How does a binder grip a surface made largely of loops rich in glycine, serine and cysteine? This site on a periplasmic protein from Neisseria weaveri offered exposed backbone and small nonpolar patches, interspersed with charged and aromatic side chains. All structures and binding effects here, however believable, were computed rather than measured.

Target sequence: MKKTVFTLVAMLSAFSAPLYAESRAEILRIIERTPSEYCGIDKEEARIIRSGGNTYVLYGTSGTYDPHYKEYGGQPCSGGSGTYISHLAKLEYINGELRIVDSSLLENLNINTRFINTEGMKVNNGIWTFTNNEFANNDPNCCASKVYMNQIRLSDMKVLSRKFIGRRRY

Starting minibinder, 66 residues: MKEYYVDKIKIEEIEDGDNVYLKLTAKDEDGRPVSMGYKFPKKNLERYLPQVIKDFKRNFRGYVPV

The two are predicted to dock like this:
Amino acid sequence: MKKTVFTLVAMLSAFSAPLYAESRAEILRIIERTPSEYCGIDKEEARIIRSGGNTYVLYGTSGTYDPHYKEYGGQPCSGGSGTYISHLAKLEYINGELRIVDSSLLENLNINTRFINTEGMKVNNGIWTFTNNEFANNDPNCCASKVYMNQIRLSDMKVLSRKFIGRRRY
Amino acid sequence: MKEYYVDKIKIEEIEDGDNVYLKLTAKDEDGRPVSMGYKFPKKNLERYLPQVIKDFKRNFRGYVPV
């Protein structure tokens, strides 16, 4: 066994630990710098999820880019009523760099992604458990009140369970 | 009509019978006015107002918070 093999094993161990521990701020900069139609990232509510050797980021956006709308100055982010939505992004190392490989994981779940609740969410054995809200009749636009508990398998985004659990009183 | 400020957000309460229309206005990070309206029974105003403010803030990331 050559010194080169021993050195490679030691380097792989060191690289795995520090590189996988990228700070929250570094991960959010990756989200910001990745080209996207969405803008106005909600960094404060963002959540980093590590599961099954994968990194996911749950984050909100508050608008879309409109390059022809110059009244927003150098950052033409067209926000407004109902423009806040949540995204789940999967990140992977590609050629030694952490990159977004898919930021659209929520798009086919047929849930109101405007009202995903980060409080009390859990990830166990690759299953993401969280609540979201849906509008009842006569709910104001701020204030979707029907609370659903969701269980989603992260490996393939399969909905394992969706259950109405009650109404939020605002 | 009644008008006040929360966190540099201007709030205008406009009565419409048994309902209230809230017009929230702030400036984005470039100094431009942004606004959003909310309507619901006025008996529910005190209950809904905290969430109205939260919803406004999240839809307009460019406003100047204090």

The binder met the target through its fourth strand, its helix and the loop that follows.

The thing to know about trial 1, E to D at position 46, is that it left predicted binding about the same. Neither acid made a lasting target contact from this helix position, and the starting design remained the running best.

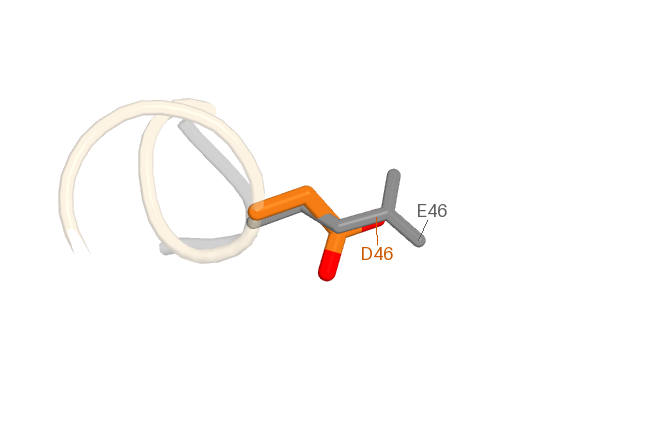
E to D at position 46, with the old side chain gray and the new one orange; target residues, blue in close-ups, are too distant to appear. The close-ups each come from a single predicted structure, whose polar contacts are dashed; the text counts only contacts that most of the models share.

In trial 2, predicted affinity for the variant with R to K at position 32 stayed about level. The arginine, on the fourth strand, had no stable partner, and lysine only grazed target G73. The substitution was not kept.

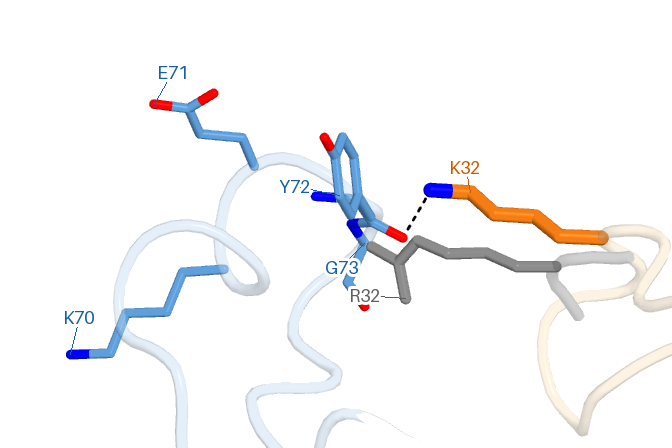
R to K at position 32, with target K70, E71, Y72 and G73.

In trial 3, with R to P at position 61, modelled binding was weaker than in the running best. The loop arginine had rested against target D42 and S62, forming a salt bridge with D42. Proline touched target G40, S62 and C77, which apparently did not make up for the lost charge pair.

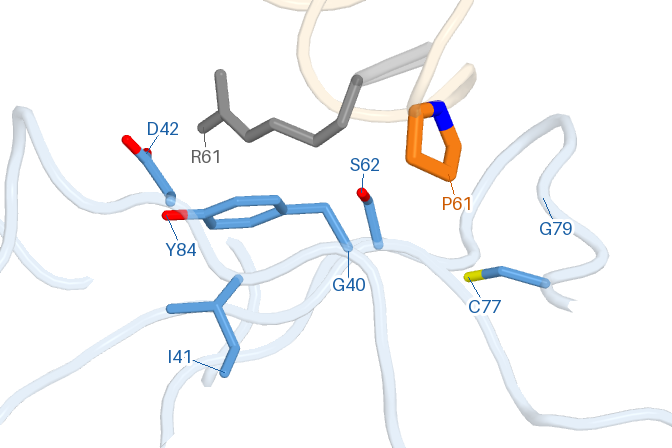
R to P at position 61, with target G40, D42, S62 and C77.

The trial 4 variant, Q to H at position 51, was predicted to bind more tightly and became the running best. On the helix, glutamine had touched target C142, C143 and Y170. Histidine kept only Y170, while binder F60 gained contact with target G79. A flat ring may suit the neighbouring tyrosine better than a flexible amide does.

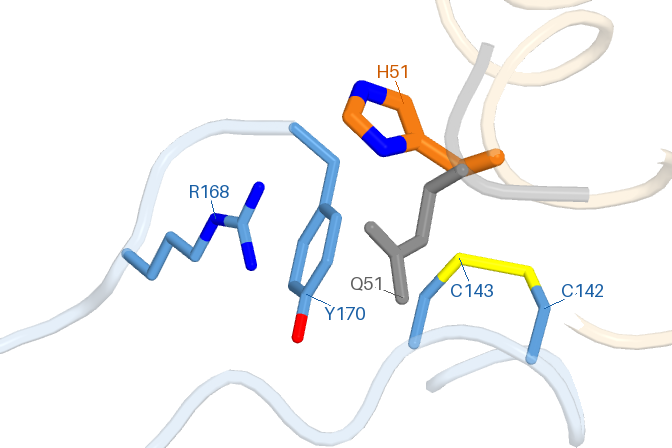
Q to H at position 51, with target C142, C143 and Y170.

Trial 5 combined R to M at position 32, N to S at 59, R to G at 61 and Y to P at 63, and greatly weakened predicted affinity. Binder N59 had hydrogen-bonded to the backbone of target G82, T83 and Y84, whereas serine bonded through its own backbone to target S62. Glycine gave up salt bridges to target D42 and E44, and proline lost a hydrogen bond to the target's C77 backbone. These polar losses probably outweighed methionine's closer contact with target Y69, though no substitution could be blamed alone.

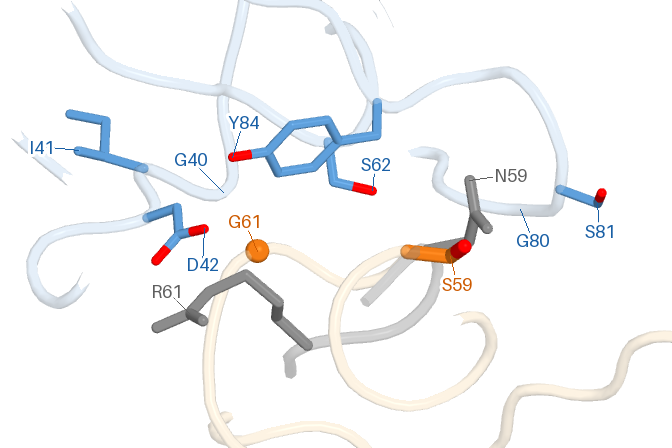
N to S at position 59 and R to G at 61, with target D42, S62, G80 and Y84.

Trial 6 made R to Q at position 47, H to A at 51, R to E at 58 and R to K at 61, and the point to know is that the computed interaction became far weaker. The binder shifted. Its Q47 and E58 lacked the arginines' hydrogen bonds to the backbone of target Y170 and R114, respectively, perhaps loosening the helix. Alanine still touched target Y170, and lysine formed salt bridges with target D42 and E45.

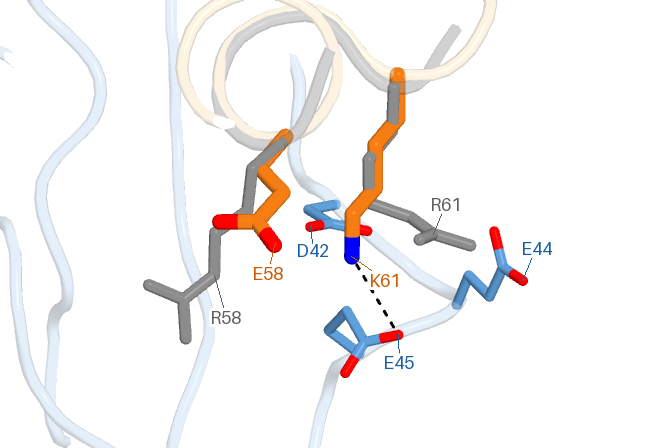
R to K at position 61 and R to E at 58, with the old binder laid onto the new pose beside target D42, E44 and E45.

In trial 7, predicted affinity for the variant with D to I at position 30, V to Y at 52, R to I at 58 and R to N at 61 fell steeply. No reliable bound arrangement emerged, so the new contacts were unknown. Binder D30 had lacked a stable partner, but V52 had sat against target C142, where tyrosine might crowd, and both arginines had made polar contacts.

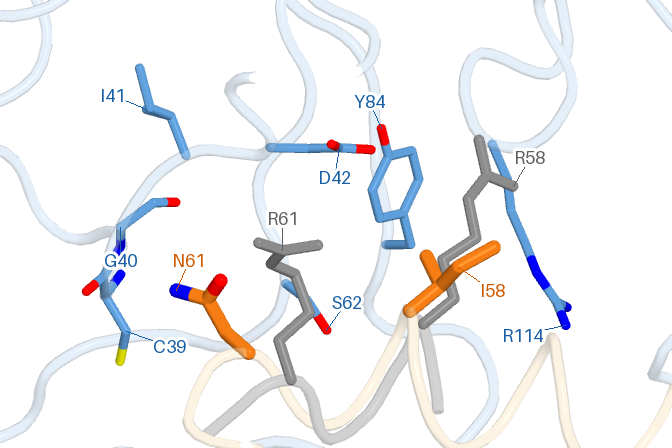
R to N at position 61 and R to I at 58, with target D42, S62, Y84 and R114.

In trial 8, with F to V at position 60, modelled binding was stronger, and the substitution was carried forward. The helix phenylalanine had lain against target G79 and G80, while valine made no persistent contact. The binder moved: its G37 backbone gained a hydrogen bond to target S81 and its R58 reached target E45, although its N59 lost bonds to target G82 and T83. Removing bulk may have let it settle more comfortably against the glycine-rich loop.

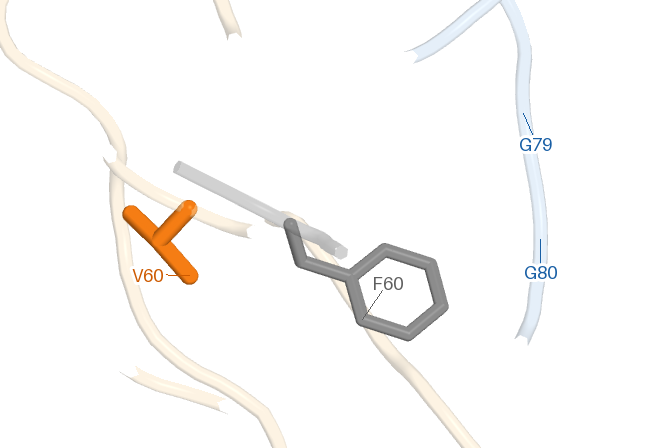
F to V at position 60, with target G79 and G80.

The trial 9 variant, K to R at position 39, was expected to bind about as tightly as the running best and was set aside. Both strand residues were positive and merely brushed target P140 and N141.

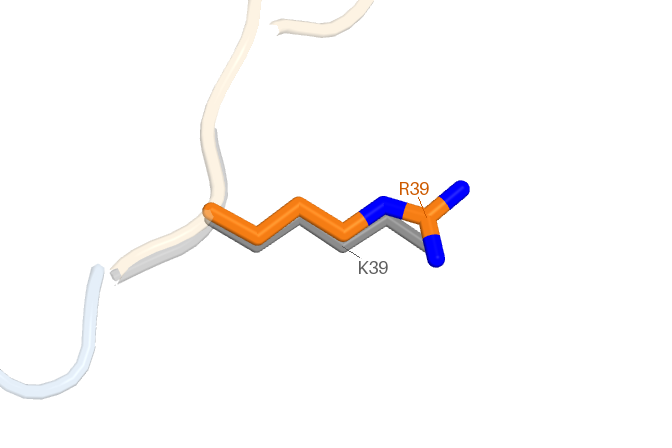
K to R at position 39, with no target residue near enough to draw.

Trial 10, M to I at position 36, lowered predicted affinity. Both side chains lay against target S81 from the fourth strand, so the contacts did not explain the decline.

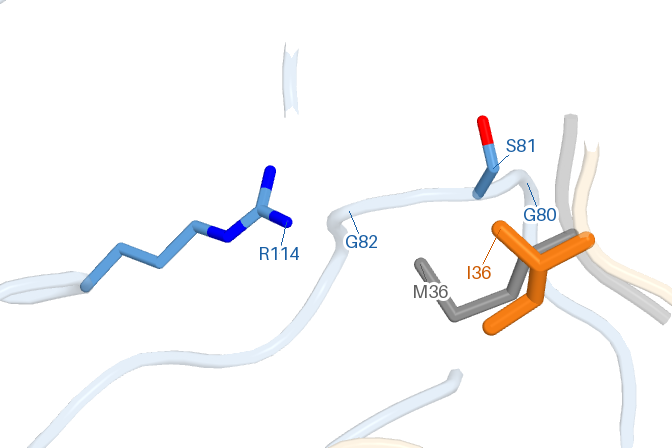
M to I at position 36, with target G80, S81, G82 and R114.

The thing to know about trial 11, F to Y at position 40, is that it severely weakened the predicted interaction. The strand phenylalanine had rested on target P140, and the tyrosine variant could not be placed with confidence. An added hydroxyl needs room and a hydrogen-bond partner, which this nonpolar contact may not have offered.

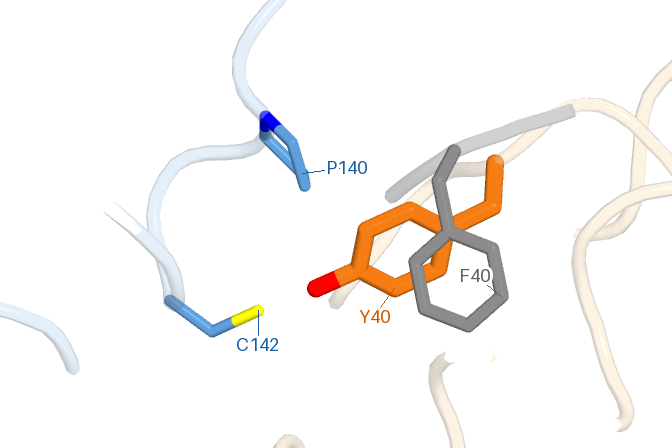
F to Y at position 40, with target P140 and C142.

In trial 12, predicted affinity for the variant with Y to F at position 38, K to E at 39, D to Y at 55 and Y to V at 63 dropped sharply. In a shifted pose, binder F38 kept target C142 but lost N141, while binder E39 and V63 made only glancing contacts. Binder Y55 lay against target F115 and C142, without the aspartate's salt bridge to R114. That loss was a plausible cause, but was never tested alone.

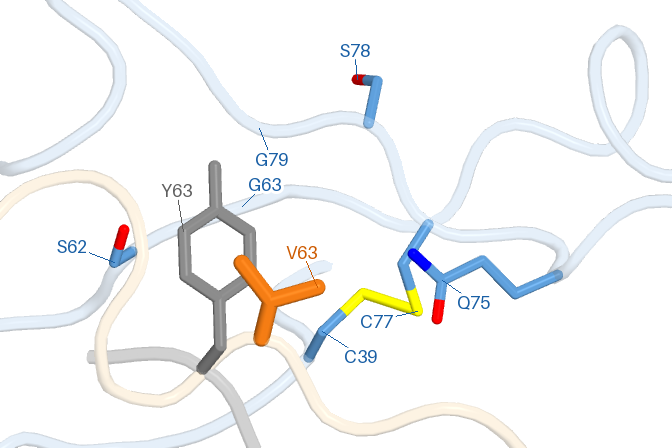
Y to V at position 63, with target S62, G63, C77 and G79.

In trial 13, with R to F at position 47, modelled binding was far weaker than in the running best. Phenylalanine still touched target Y170 but could not donate arginine's hydrogen bond to its backbone. This suggested that the end of the target chain needed a polar partner as well as surface contact.

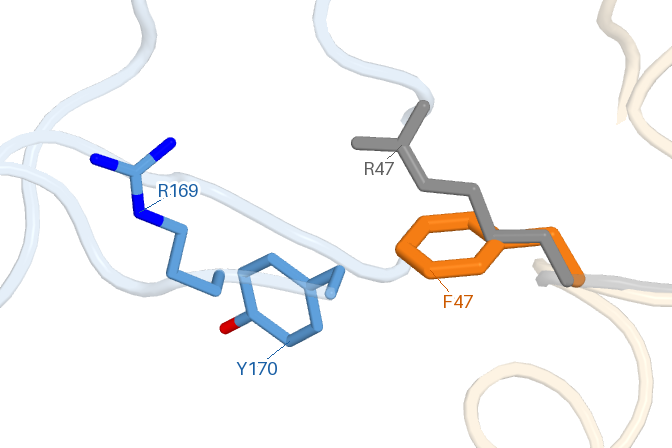
R to F at position 47, with target R169 and Y170.

The trial 14 variant, with M to I at position 36, R to K at 61, G to F at 62 and Y to V at 63, was predicted to bind more tightly and became the running best. The loop glycine had made backbone hydrogen bonds with target G40 and S62; phenylalanine instead covered C39, G40, I41 and S62. Valine met target C77 and S78, and isoleucine met G80 and S81. As the binder shifted, its R58 and N59 backbones gained hydrogen bonds to target S62 and T83, respectively.

The combination succeeded even though lysine made none of the arginine's salt bridges and I36 alone had been unfavorable. A substitution's value may therefore depend on its neighbours, or its cost may be hidden by other gains.

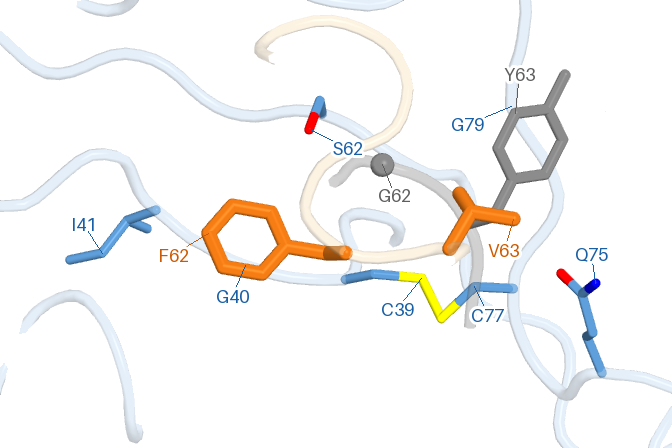
Y to V at position 63 and G to F at 62, with the old binder laid onto the new pose beside target C39, G40, I41, S62 and C77.

Trial 15, F to N at position 62, reduced predicted affinity. Asparagine hydrogen-bonded to target G40 and S62, and binder K61 gained a salt bridge to target D42, but contact with target C39 and I41 disappeared. This single substitution supported a role for the phenylalanine, whose nonpolar coverage seemed worth more than polar bonds that must compete with water.

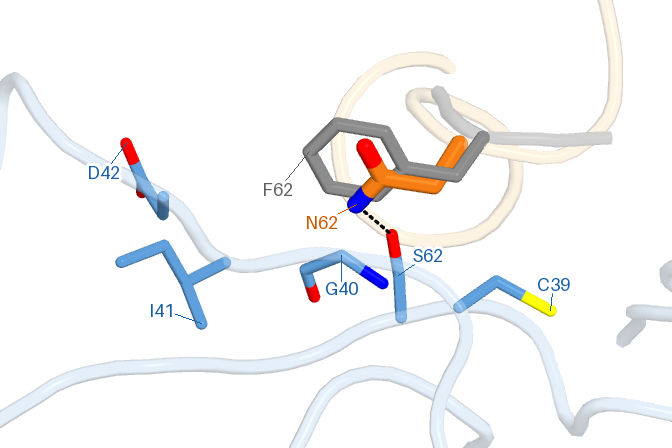
F to N at position 62, with target C39, G40, I41, D42 and S62.

The point about trial 16, R to Y at position 32, is that it left the computed interaction essentially unchanged. Arginine had by then formed a hydrogen bond to the backbone of target G73. Tyrosine bonded to that of Y72 instead and lay along target Y72, G73 and G74. The broader contact brought no clear benefit, and arginine stayed.

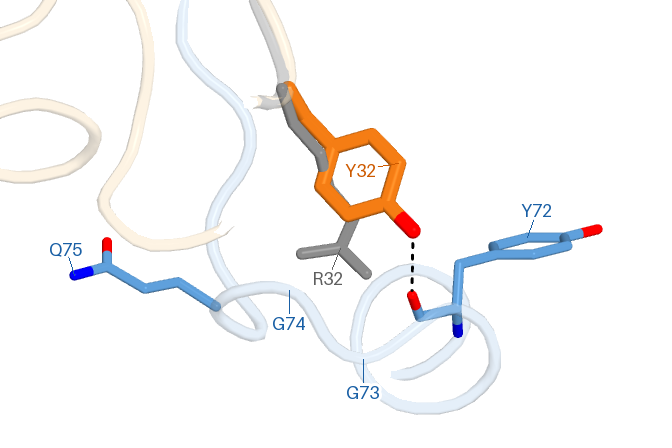
R to Y at position 32, with target Y72, G73 and G74.

The best design overall came from trial 14 and was predicted to bind far better than the start. It carried the new residues I36, H51, V60, K61, F62 and V63.

Final sequence: MKEYYVDKIKIEEIEDGDNVYLKLTAKDEDGRPVSIGYKFPKKNLERYLPHVIKDFKRNVKFVVPV

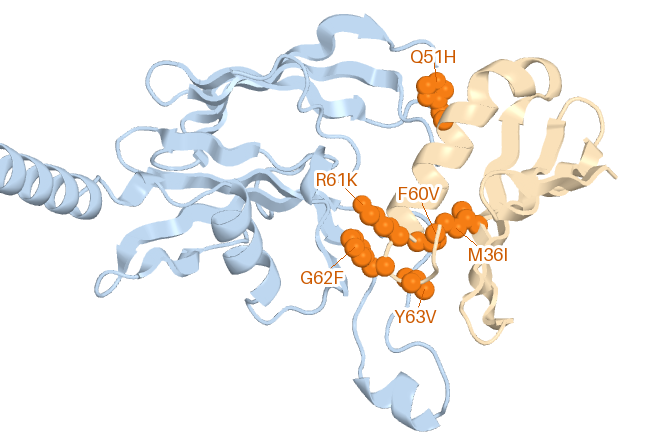
The final complex, with the target pale blue, the binder pale orange and side chains that differ from the start as orange spheres.

The predictions favored nonpolar and aromatic binder side chains, Y38, F40, Y48 and V52, against the target loop from P140 to C143, with histidine at binder position 51 beside target Y170. Polar anchors accompanied them: binder R47, R58 and N59 bonded to target backbone, and binder D55 paired with target R114, although only R47 was tested alone. The predictions also favored a compact valine at position 60 and a phenylalanine at 62 covering target C39 to I41, while binder positions 32, 39 and 46 tolerated the substitutions tried. They argued against adding a hydroxyl at position 40, removing the hydrogen-bond donor at 47, placing proline at 61, introducing isoleucine at 36 by itself, or exchanging the ring at 62 for a small polar amide.